# Shaping a minibinder against a PsbP domain protein

The target is a PsbP C-terminal domain-containing protein from Candidatus Jettenia. Its binding site is built from strands, their neighboring loops and a short stretch of helix, and mixes aromatic, aliphatic and charged side chains.

Target sequence: MRLWHTIVLTLILHFSQSITPLAAQTSWITYRNEDLRFRFLYPPDWYCGTARGPNVKATLFPPGSKPRANCNIVVRSNPDTKGTNQSTLNDAISSTTLTELNWMEMMGQKWPDFRLVESKHVKVDNQPAFYAVVEYSHQTVDRKTYIKGIILTTFTPGHTWIFGCVGKGDTPSEGQQSFVYWRPTFERILGSLVFESRFDPANAESTTQTRRSKKADELFK

The starting binder has 64 residues, with two helices joined by a long loop.

Starting sequence: MSELEIIKKKFEGFENKYKDYLEESSKIVGGYKNEGIFDKEELLKDLEKLLKEYKEVVKRDLEK

A model of the two together, with the target as the first chain:
Amino acid sequence: MRLWHTIVLTLILHFSQSITPLAAQTSWITYRNEDLRFRFLYPPDWYCGTARGPNVKATLFPPGSKPRANCNIVVRSNPDTKGTNQSTLNDAISSTTLTELNWMEMMGQKWPDFRLVESKHVKVDNQPAFYAVVEYSHQTVDRKTYIKGIILTTFTPGHTWIFGCVGKGDTPSEGQQSFVYWRPTFERILGSLVFESRFDPANAESTTQTRRSKKADELFK
Amino acid sequence: MSELEIIKKKFEGFENKYKDYLEESSKIVGGYKNEGIFDKEELLKDLEKLLKEYKEVVKRDLEK
């Protein structure tokens, strides 16, 4: 009897793990931007749209009314890095620590309650990037939205890359819960980024090493 | 997950984008001067694209 229950339970768990929908769900969709030559993967049941602004290249929205979340993929021109090779940029990224003010300024808006929860270096597509977990709220006329998210930023010759994924709520607790729920998906989306443009000879021109320290300050304006 | 279920979930994601537009909360991440703004014209364009995709999914399902 106990051996039979053990055998049946083991077979059920093995069968479930061997043929689960997970293999079907690994068919994430590739977003590809041909002009900027970058790509990432996102879940097949997420909506991927664009924004009208010149720098937002993709917006991502999960299904369901809750937990609320979205991602924005932002690419800005950066004339200060245009003549710089990727190795020099990588050294500057790896040797720089961003402050809370740097993170807020990079996001292009000011929130009085902005808080840097975590800040570190990570690798994306085998190059260093700045990674932060941040909290803030956004007030409109009719409502206050509480946000917690991951902001990932890096630099290539001629471009600044800013990728953000946030959970949202009508209370601080709901915002936190939305972030915790979606965080694994956010991490997978952001970890799937590939910067094909760094192999473009026009974007990979040589750089001067004499600007390393000053250039790091300019990268985060 | 079936094609029909996937497209229905994509419409839920579009509704979330539309909700953010109505709540004026679309600028939460990555905003520099008008970054992350989407407007009525863009939302209608997105909807037209989704409706076209939905019609194709339904056609394939009906032909089974």

All structures and outcomes here come from computer prediction, not from experiment. Each candidate carries substitutions in the binder and is compared with the reference, the best design up to that point.

## Phenylalanine at 28

Phenylalanine in place of Ile28 leaves predicted affinity about unchanged. In the loop, isoleucine rests against the target's Tyr136, Ile147 and Lys168, with a backbone hydrogen bond to Tyr136. Phenylalanine only grazes Tyr136, while binder Glu42 gains contact with target Thr50. The isoleucine contacts seem dispensable at this stage, but the starting design remains the reference.

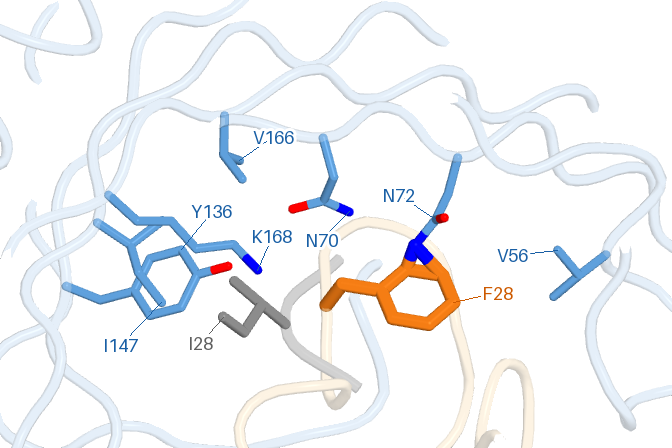
Phenylalanine in place of Ile28 near Tyr136, Ile147 and Lys168, with the old side chain gray, the new one orange and target residues blue. Each close-up shows one of several predicted models, with close polar atoms joined by dashes; only those that persist from model to model count as bonds in the text.

## Phenylalanine at 27

Predicted binding with phenylalanine in place of Lys27 is stronger. This loop lysine offers only a backbone hydrogen bond to target Gln109. Phenylalanine lies against target Phe61, and its backbone bonds to Asn70 and Asn72. Aromatic packing and new backbone anchoring plausibly outweigh the losses, which include binder Glu23's salt bridge to target Arg68. This candidate becomes the reference.

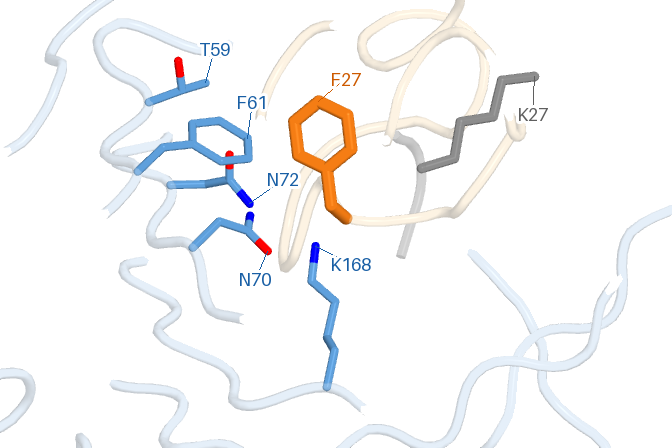
Phenylalanine in place of Lys27 near target Phe61, Asn70 and Asn72, with the old binder overlaid on the new pose.

## Tyrosine at 14, leucine at 17, glutamate at 27

With tyrosine in place of Phe14, leucine in place of Lys17 and glutamate in place of Phe27, the binder is predicted to grip more tightly. In the first helix, position 14 stays against target Tyr47. Leu17 gives up lysine's hydrogen bond to the target's Thr50 backbone but touches both Tyr47 and Phe61, an aromatic surface suited to a nonpolar side chain.

The pose shifts, and Glu27 lies against target Tyr136, His138 and Ile147, its carboxylate a suitable hydrogen-bond partner for Tyr136. No single substitution can take the credit, and all three carry forward in the new reference.

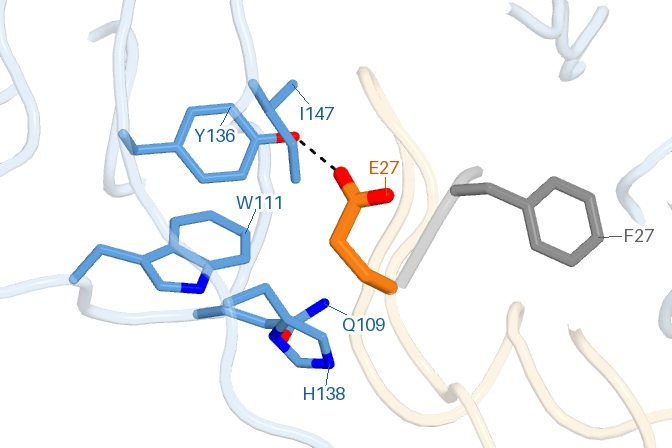
Glutamate in place of Phe27 near target Tyr136, His138 and Ile147, with the old binder overlaid on the new pose.

## Lysine at 35

Lysine in place of Glu35 leaves a weaker predicted binder. The loop glutamate hydrogen-bonds to target Asn55 and forms a salt bridge with Arg76, whereas lysine finds no lasting partner. A positive charge probably suits that arginine poorly. Binder Glu27 also loses its bond to target Tyr136. Glu35 stays.

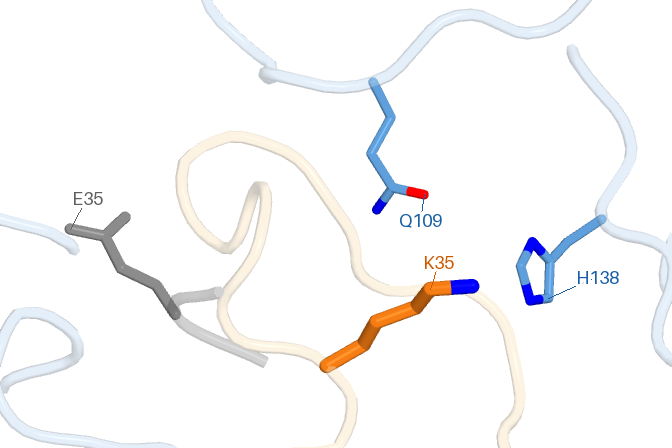
Lysine in place of Glu35, with target Gln109 and His138 drawn and the old binder overlaid on the new pose.

## Isoleucine at 35, tyrosine at 42, lysine at 43

Versus the reference, isoleucine in place of Glu35, tyrosine in place of Glu42 and lysine in place of Leu43 are predicted to bind far worse. Isoleucine cannot replace the polar links to target Asn55 and Arg76. In the second helix, Tyr42 meets target Arg52 but forfeits glutamate's hydrogen bond to Thr50, and Lys43 loses leucine's contact with Ala51. Any of these losses could contribute, and the set is dropped.

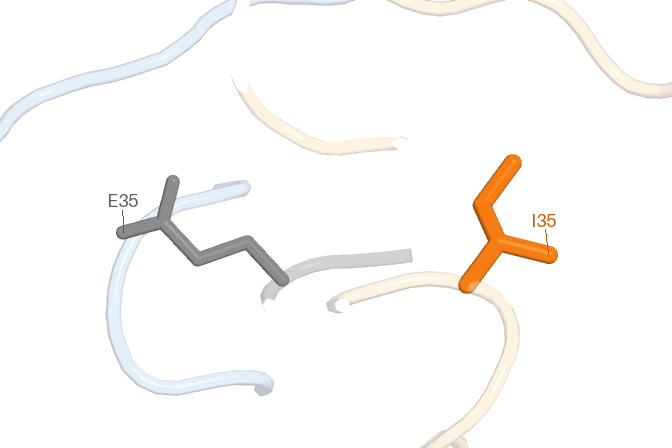
Isoleucine in place of Glu35, with the old binder overlaid on the new pose and no target residue near enough to draw.

## Glycine at 10

Glycine in place of Lys10 sends predicted binding sharply down. The lysine rests against target Asp45; glycine has no steady contact, and the binder adopts a different pose. Glycine both removes a positive side chain beside an acid and tends to destabilize helices, so either effect may be responsible. Lys10 stays.

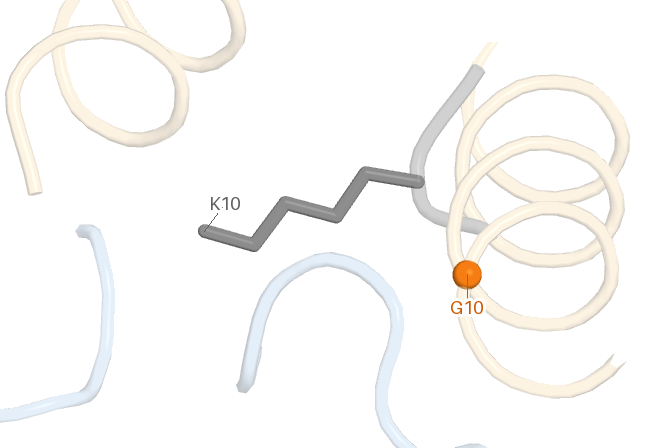
Glycine in place of Lys10, with the old binder overlaid on the new pose and no target residue near enough to draw.

## Glutamate at 20, glycine at 29, lysine at 46

Glutamate in place of Asp20, glycine in place of Val29 and lysine in place of Asp46 greatly lower predicted affinity. No reliable pose emerges, so only the old contacts can guide us. Asp20 pairs with target Lys168, Val29 nestles against Ile151, Gly164 and Val166, and Asp46 hydrogen-bonds to Tyr47 and the Thr50 backbone. Emptying a hydrophobic patch and reversing a charge are both plausible causes. The reference stands.

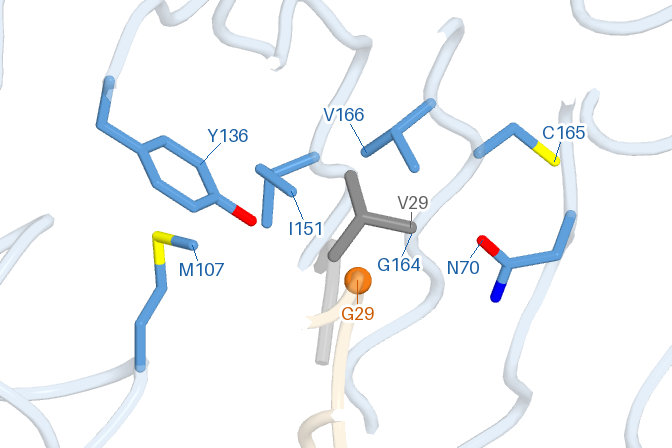
Glycine in place of Val29 near target Ile151, Gly164 and Val166.

## Aspartate at 32, valine at 37, lysine at 50

Predicted binding with aspartate in place of Tyr32, valine in place of Ile37 and lysine in place of Leu50 is far weaker, and the binder cannot be placed with confidence. In the reference, Tyr32 spreads over target Arg76, Met106, Met107 and Gly108, Leu50 leans on Tyr47, and Ile37 is peripheral. Putting charges at two packing positions probably matters more than trimming the isoleucine. None is kept.

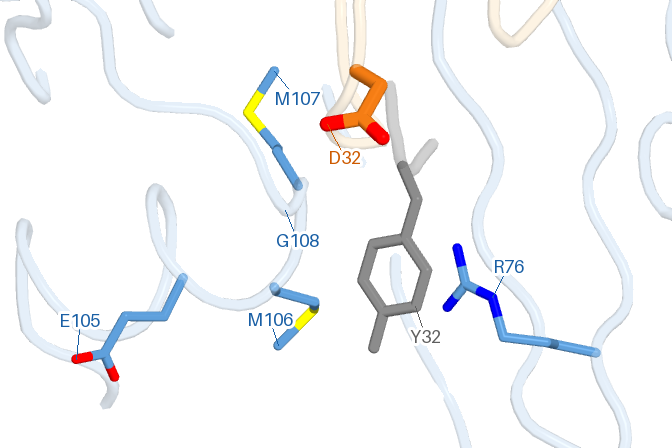
Aspartate in place of Tyr32 near target Arg76, Met106 and Met107, with the variant overlaid on the earlier pose.

## Tyrosine at 23, tryptophan at 29, methionine at 37

The form with tyrosine in place of Glu23, tryptophan in place of Val29 and methionine in place of Ile37 is predicted to grip less tightly. Tryptophan keeps valine's partners and reaches target Asn72 and Met107, while Met37 adds a backbone bond to Gly53. However, Tyr23 loses the salt bridge to target Arg143, and binder Glu27 again loses its bond to Tyr136. Added contacts do not guarantee a gain, and the reference stands.

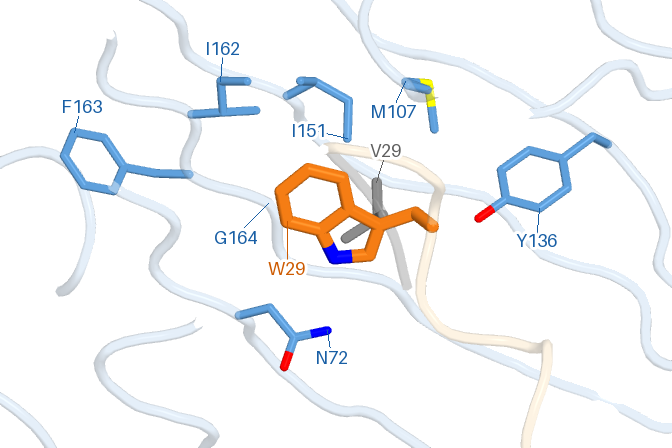
Tryptophan in place of Val29 near target Asn72, Met107 and Ile151.

## Isoleucine at 9, threonine at 29, valine at 43

Isoleucine in place of Lys9, threonine in place of Val29 and valine in place of Leu43 leave a far weaker predicted binder with no dependable pose. In the reference, Lys9 touches target Asp45 and Pro63, and Leu43 touches Ala51. Threonine resembles valine in shape but would bring a hydroxyl to a nonpolar patch, and the other two substitutions put beta-branched residues into helices. These possible costs cannot be separated, and the set is dropped.

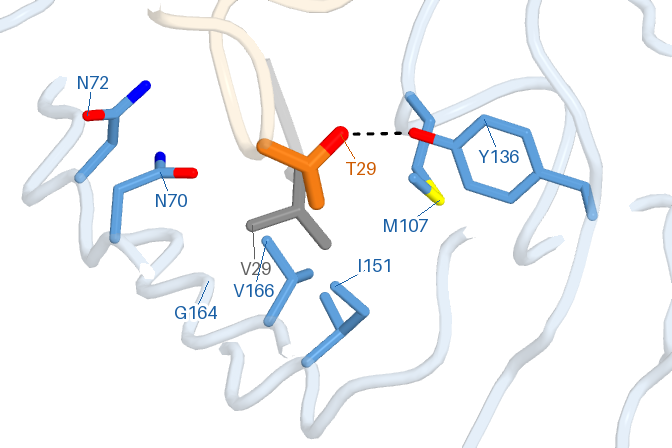
Threonine in place of Val29 near target Ile151, Gly164 and Val166.

## Leucine at 27

Versus the reference, leucine in place of Glu27 is predicted to bind worse. Leucine loses glutamate's hold on target Tyr136, His138 and Ile147 and merely brushes Arg52. This isolated change suggests that the hydrogen bond matters in the current pose. It does not rule out nonpolar residues generally, since phenylalanine helped earlier through different partners. Glu27 stays.

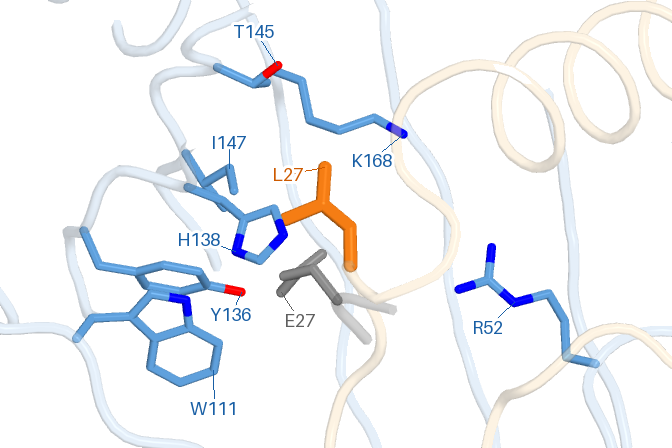
Leucine in place of Glu27 near target Arg52, Tyr136 and His138.

## Glutamate at 52

Glutamate in place of Lys52 leaves predicted binding roughly flat. Neither side chain at this position in the binder's second helix holds a steady target contact, which probably explains why the charge reversal is tolerated. Small contact changes in the loop bring no net gain, and the reference stands.

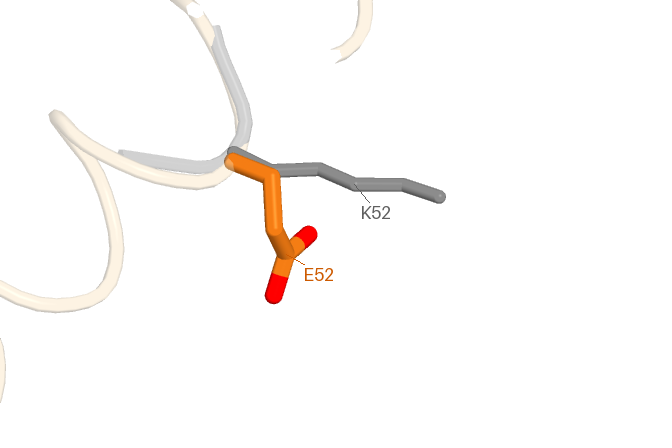
Glutamate in place of Lys52, with no target residue near enough to draw.

## Alanine at 24

Alanine in place of Glu24 lowers predicted affinity. The loop glutamate lies against target Val141, while alanine only skims Thr140. Binder Glu27 also comes away from target Tyr136 and His138, suggesting that the longer side chain helps seat this stretch of loop. Glu24 stays.

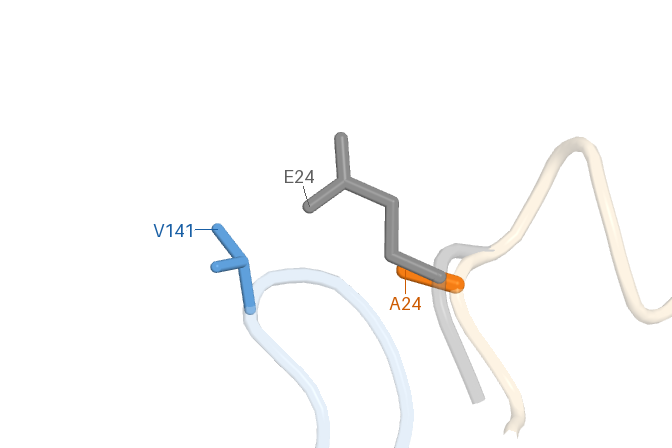
Alanine in place of Glu24 near target Val141.

## Leucine at 14, tryptophan at 32, asparagine at 50

Predicted binding with leucine in place of Tyr14, tryptophan in place of Tyr32 and asparagine in place of Leu50 is far weaker. The pose shifts. Leu14 still meets target Tyr47, but Asn50 does not, and Trp32 keeps none of tyrosine's contacts around target Met107. The larger ring may fit poorly, though its effect is not isolated. The reference stands.

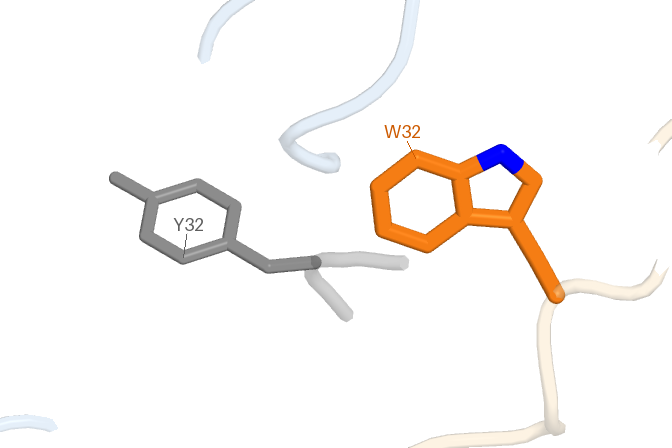
Tryptophan in place of Tyr32, with the old binder overlaid on the new pose and no target residue near enough to draw.

## Asparagine at 20, glutamate at 22, alanine at 42

The form with asparagine in place of Asp20, glutamate in place of Leu22 and alanine in place of Glu42 is predicted to grip less tightly. Neutral Asn20 loses the salt bridge to target Lys168 and the contact with Phe61. Ala42 still touches target Ala51 but loses the hydrogen bond to Thr50. Position 22 has no steady partner either way, so the missing carboxylates seem the likelier cause. None is kept.

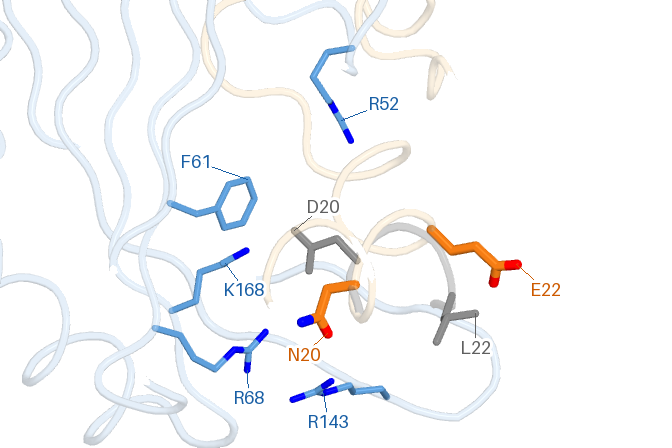
Asparagine in place of Asp20 and glutamate in place of Leu22, near target Phe61, Arg143 and Lys168.

## What the target wants from a binder

The best design is the third candidate, carrying Tyr14, Leu17 and Glu27. It is predicted to bind far better than the start, with a confidently modelled interface.

Final sequence: MSELEIIKKKFEGYENLYKDYLEESSEIVGGYKNEGIFDKEELLKDLEKLLKEYKEVVKRDLEK

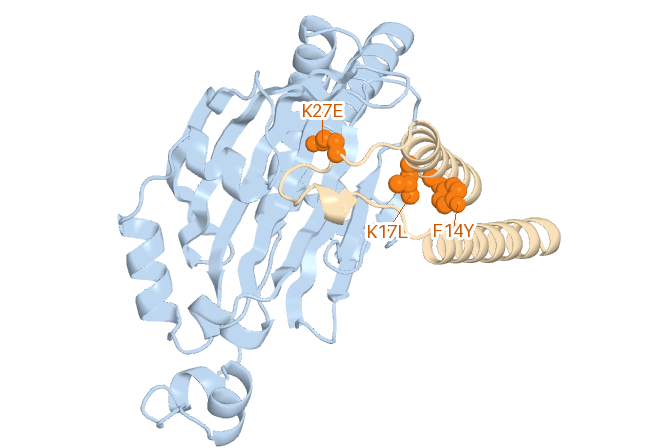
The final complex, with the target pale blue, the binder pale orange and side chains that differ from the start shown as orange spheres.

The predictions favor nonpolar or aromatic cover for target Tyr47 and Phe61, supplied by binder Tyr14, Leu17 and Leu50. They also favor keeping binder Val29 against target Ile151 and Val166, and binder Tyr32 against Met106 and Met107. These preferences rest on combined substitutions, so individual contributions remain uncertain.

Single substitutions give clearer support to binder Glu27 at target Tyr136, Glu35 at Asn55 and Arg76, Glu24 at Val141, and Lys10 at Asp45. Less directly, the predictions favor binder acids at 20 and 23, facing target Lys168 and Arg143, and at 42 and 46, bonding to Thr50 and Tyr47.

Changes to avoid include neutralizing or reversing those acids, putting glycine at binder position 10, and making the packing positions polar or bulkier. Binder position 52, away from the interface, appears to accept either charge.